The target is a CopG-family ribbon-helix-helix protein from Comamonadaceae: MEEAIEYCKRMQHDWQYHTRQDLHLAWLDDADAEKKRDFFWGWLKSRDYLLTHGQSQFLSHEELLIFFDQTRFSATAKEVFGKEAKKTWSQKQRRENTKDKKQCNFVLSEKTVLKLEMLAHRHGLSRTEIIELLVESEAKHERYISERLERKALLTTPLE

The starting design is a 64-residue minibinder with three helices: SRSRTQRELAWARRFIEELLAQAKDPPTRQRLRRALKAVESMDPDDGGVPDRVFDFVVEIVRAA

The site is mostly helical. One stretch of the target presents Y7, C8, M11 and W15 among charged side chains, and another runs from E62 to R72. Nothing here has been tested at the bench: structures and effects on binding are all a model's predictions. Each step changes the baseline, the best design so far.

Q: Binder V57, on helix 3, rests against target M11. What does V57->F do?

A: The design ranks far lower, and the model cannot place it reliably. The ring is probably too bulky for the space valine fills.

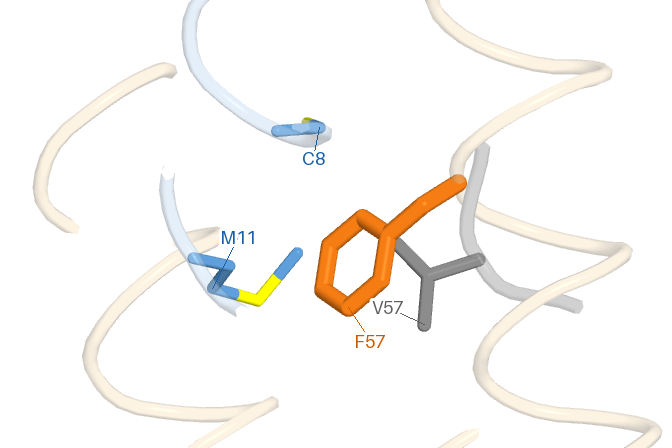
V57->F overlaid on the baseline pose near target C8 and M11, with the old side chain gray, the new one orange and target residues blue. Only one of the repeated predictions is pictured each time, with dashes for its possible hydrogen bonds; the text counts only contacts that most of the models share.

Q: Its neighbor V58 touches target C8 and K9. How does V58->A fare?

A: It is a poorer predicted binder, with an uncertain pose. Alanine may be too short to cover this patch.

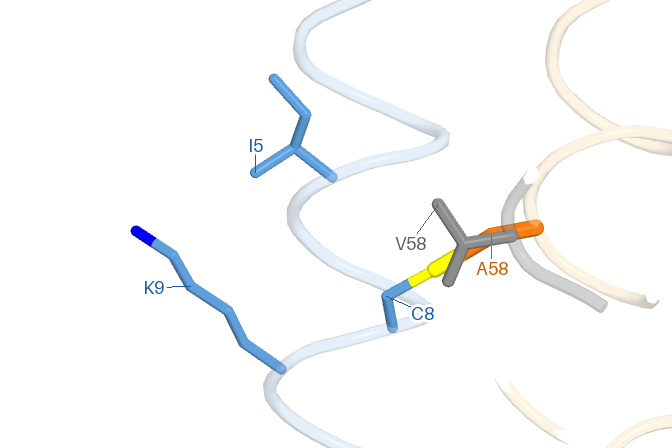
V58->A beside target I5, C8 and K9.

Q: On helix 1, binder W11 hydrogen-bonds to the backbone of target M11 and lies against target D14, W15, H18 and D69. What about W11->F?

A: The modelled interface improves, making this the baseline. Phenylalanine gives up the hydrogen bond and nestles among target M11, D14, W15 and H18. The smaller ring seems to fit well enough to outweigh that loss.

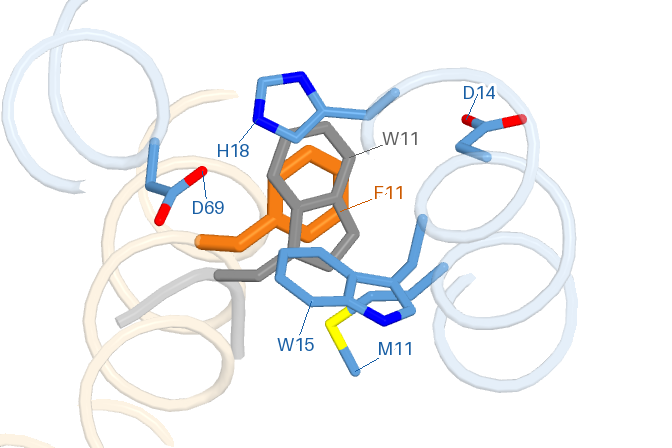
W11->F among target M11, D14, W15, H18 and D69.

Q: Binder R7 forms salt bridges with target D22 and D69 and lies along target W15 and L65, near the like-charged K78. What follows from R7->T?

A: The design drops far down the ranking, and no dependable pose emerges. Short, neutral threonine presumably cannot replace arginine's reach or charge.

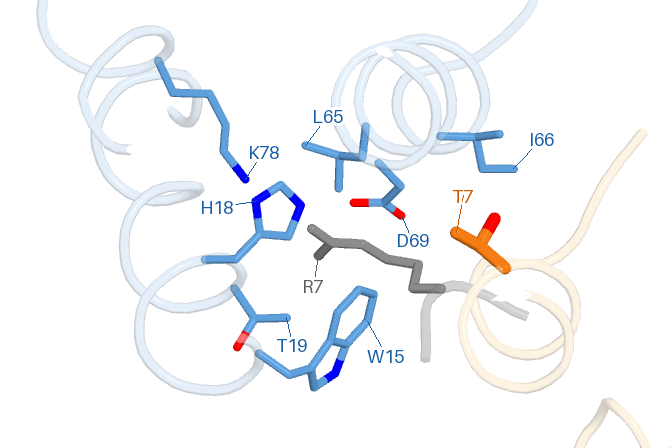
R7->T with target W15, L65, D69 and K78.

Q: Binder F15 contacts target R10, M11 and D14, while V58 touches target C8. What happens with F15->R + V58->E?

A: The pair ranks higher and is carried forward. R15 makes a salt bridge with target D14 and a hydrogen bond to target Y7, and E58 lies against target C8 and K9. Both new charges complement their surroundings, so either could be responsible.

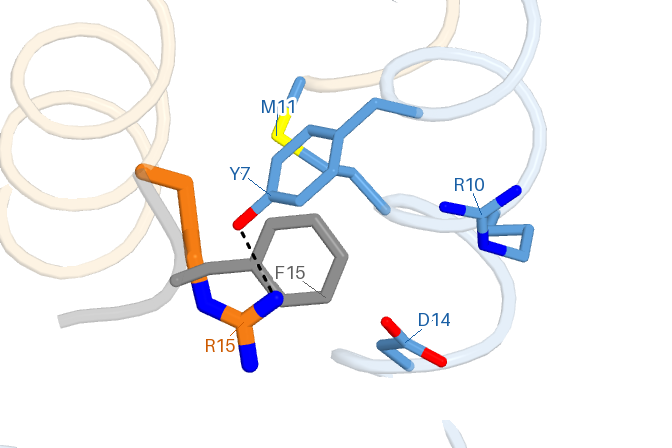
F15->R with target Y7, R10, M11 and D14.

Q: Binder F54 covers target M11, Q12 and W15, and V57 now only grazes target C8 and M11. How does F54->L + V57->P do?

A: It is a much poorer predicted binder, whose placement is unclear. Losing the ring may cost packing, and proline may disrupt helix 3, but this step cannot separate the two.

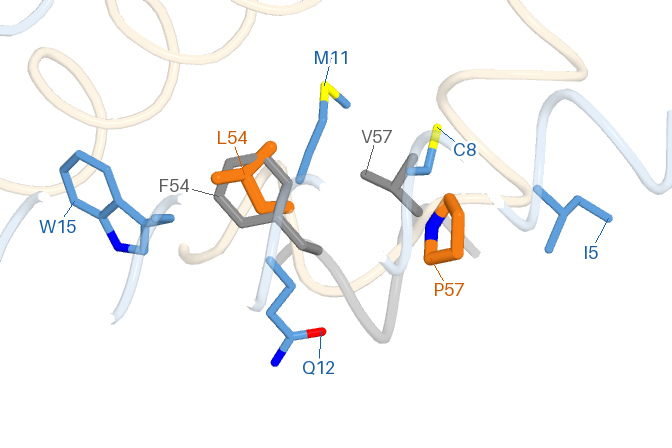
F54->L + V57->P near target C8, M11, Q12 and W15.

Q: Binder L19 leans on target Y7. What comes of L19->Y?

A: The modelled interface improves, and tyrosine joins the baseline. It touches target Y7, R10 and M11 and hydrogen-bonds to the M11 backbone. A longer, hydroxyl-tipped ring likely helps by combining packing with a polar anchor.

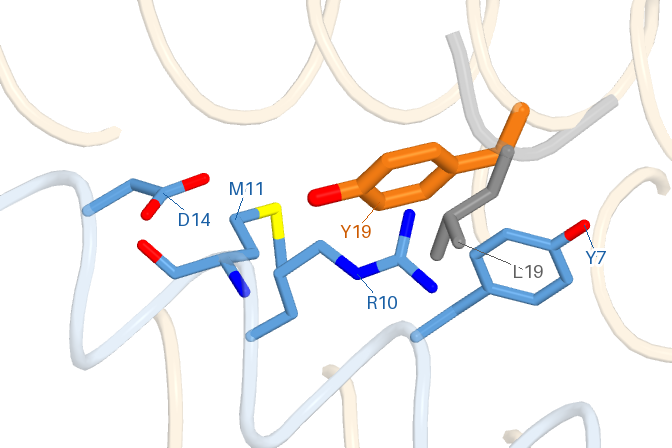
L19->Y with target Y7, R10, M11 and D14, the old binder overlaid on the new pose.

Q: On helix 2, binder T28 sits against target E3, A4 and Y7. What does T28->K bring?

A: The design ranks far lower. Lysine gains a salt bridge to target E3 and a hydrogen bond to target Y7, but leaves target A4, and binder F11 and A12 lose touch with target M11. The lost packing may matter more than the new bonds.

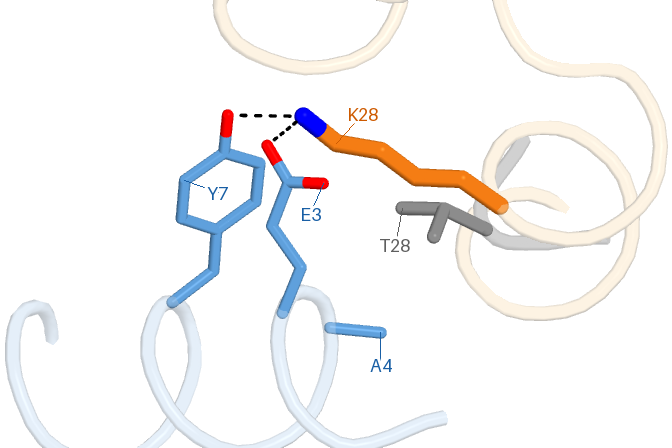
T28->K beside target E3, A4 and Y7.

Q: Binder T5 has no consistent partner, and Q6 touches target I66. What about T5->P + Q6->R?

A: This is a better predicted binder, so both changes stay. The contacts do not explain it: P5 remains free and R6 still meets target I66. Proline is generally easier to accommodate near the start of a helix, as here.

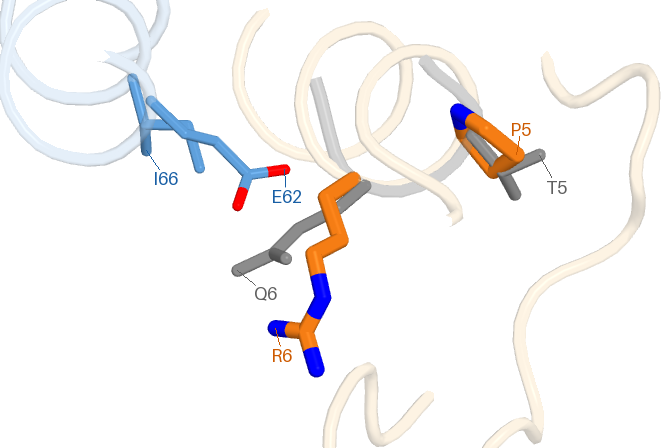
T5->P + Q6->R near target E62 and I66.

Q: Binder V57 sits on target M11 in this baseline. What does V57->P do alone?

A: The modelled interface deteriorates sharply. Proline makes no lasting contact with the target and may distort helix 3. Taken with the phenylalanine result, this suggests the position needs a compact hydrophobic residue that preserves the backbone's hydrogen bonding.

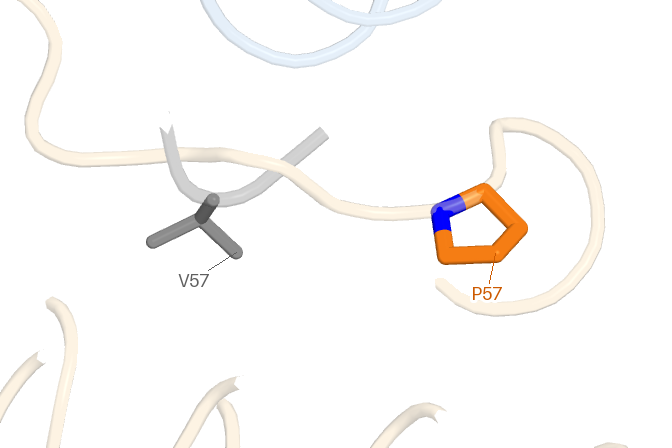
V57->P, the old binder overlaid on the new pose, with no target residue near enough to draw.

Q: Binder E8 lies against target W15. How does E8->L fare?

A: It ranks far lower. Leucine still touches target W15, but packing is lost between binder A10 and target D69, A12 and target M11, and R14 and target T71. Helix 1 may shift, though the local contact offers no explanation.

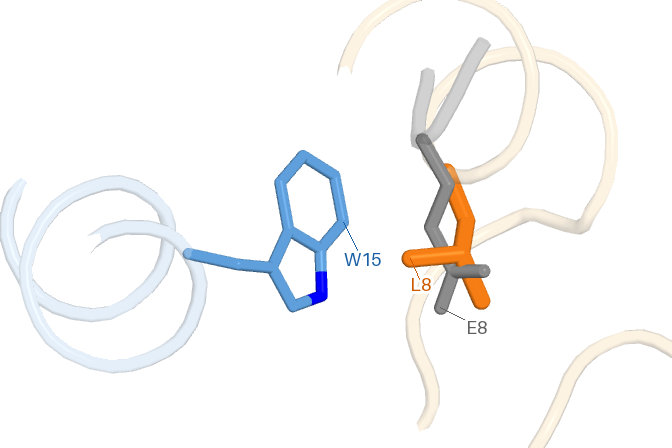
E8->L beside target W15.

Q: Binder R4 brushes target W15, while R15 touches target M11 and pairs with target D14. What happens with R4->N + R15->E?

A: The ranking is essentially unchanged, and the baseline stays. N4 skims target E62. E15 sits near the like charge of target D14 but finds a salt bridge with target R72, which may compensate.

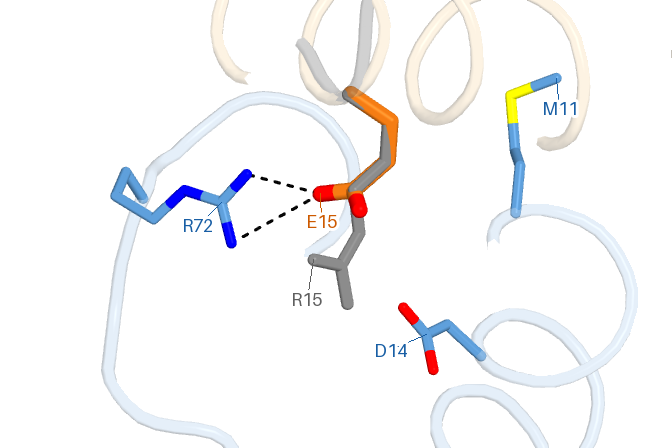
R15->E with target M11, D14 and R72.

Q: Binder E58 touches target C8 and now forms a salt bridge with target K9. What does E58->L do?

A: The result is a much poorer predicted binder. Leucine contacts both residues but cannot pair with the lysine's charge, so the salt bridge probably matters.

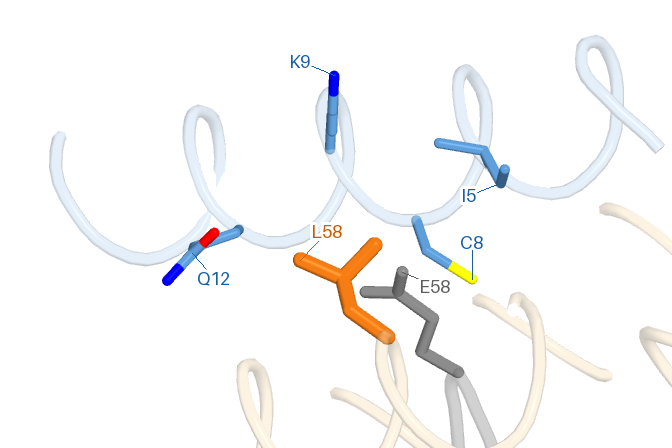
E58->L with target I5, C8, K9 and Q12.

Q: Binder A12 touches target M11, and R62 rests on target I5 near the positive target K9. What about A12->V + R62->A?

A: The modelled interface deteriorates. Both positions keep their packing partners and the charge repulsion goes, but binder F11 loses target H18 and R14 loses its packing on target Q70. Valine may crowd helix 1, although either change could be at fault.

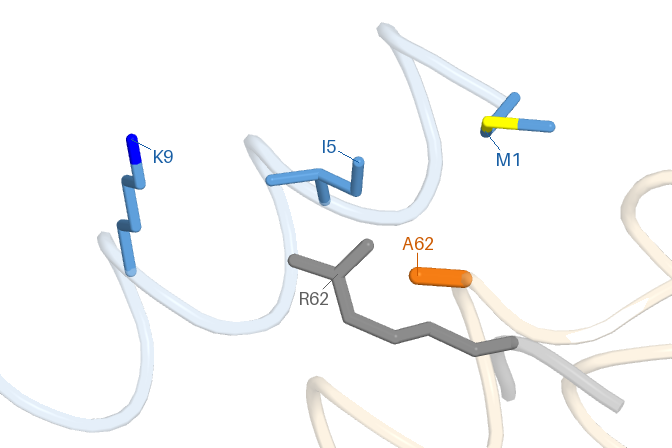
R62->A near target M1, I5 and K9.

Q: Binder E8 meets target W15, and T28 meets target E3, A4 and Y7. What comes of E8->L + T28->V?

A: The pair ranks far lower. L8 stays on target W15, V28 only grazes target M1 and A4, and binder Y19 loses its hydrogen bond. E8->L was already costly alone, so valine's share is uncertain.

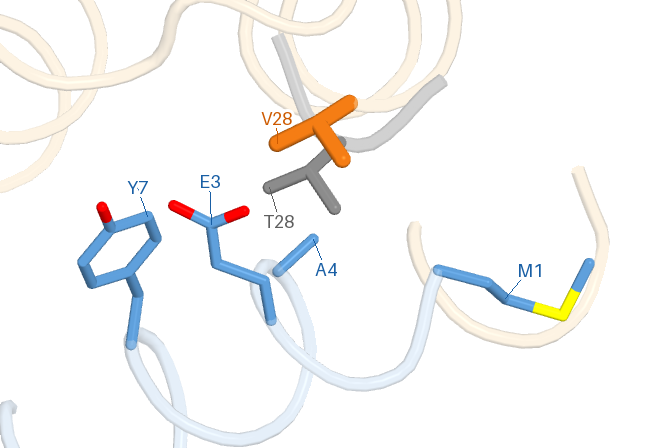
T28->V with target M1, E3, A4 and Y7.

Q: Binder R4 makes only glancing contact with target W15. How does R4->Y do?

A: It is a poorer predicted binder. Tyrosine settles against target E62 and L65, but binder A10 and R14 lose packing on target D69, Q70 and T71. Gains at the start of helix 1 may come at the expense of its middle.

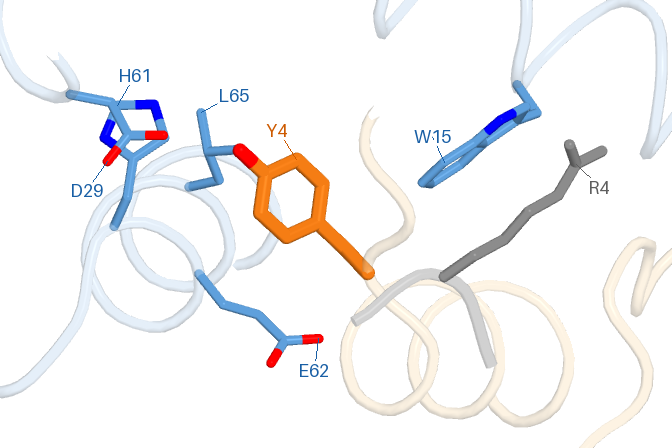
R4->Y with target W15, E62 and L65.

The best design carries T5->P + Q6->R + W11->F + F15->R + L19->Y + V58->E. It ranks far above the start, with a confidently modelled interface: SRSRPRRELAFARRRIEEYLAQAKDPPTRQRLRRALKAVESMDPDDGGVPDRVFDFVEEIVRAA

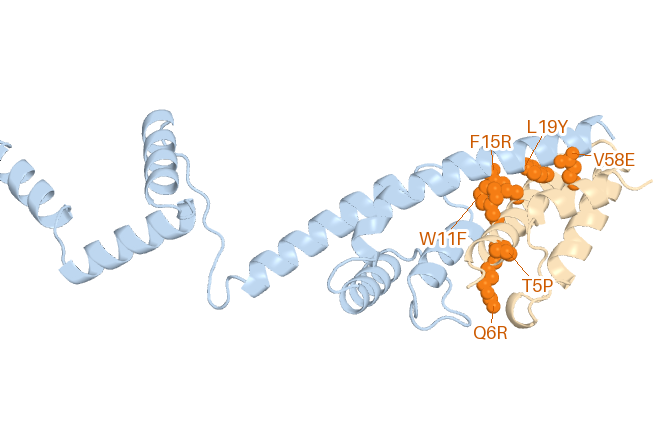
The final complex, with the target pale blue, the binder pale orange and changed side chains as orange spheres.

The predictions favor a binder that surrounds target M11 and W15 with well-fitted side chains: phenylalanine at binder position 11, a hydrogen-bonding tyrosine at 19 and a compact valine at 57. Binder F54 covers the same patch, though it was never changed alone. Around this core they favor complementary charges, with binder R7 reaching target D22 and D69, and binder E58 pairing with target K9. Binder position 15 appears to accept either charge, while E8 and T28 are best kept.

The changes to avoid are a bulky ring or proline at binder position 57, a short neutral residue at 7, leucine at 8, lysine at 28, and alanine or leucine at 58. New contacts at the edge of the site, as with tyrosine at 4, seem a poor trade when helix 1 loses packing elsewhere.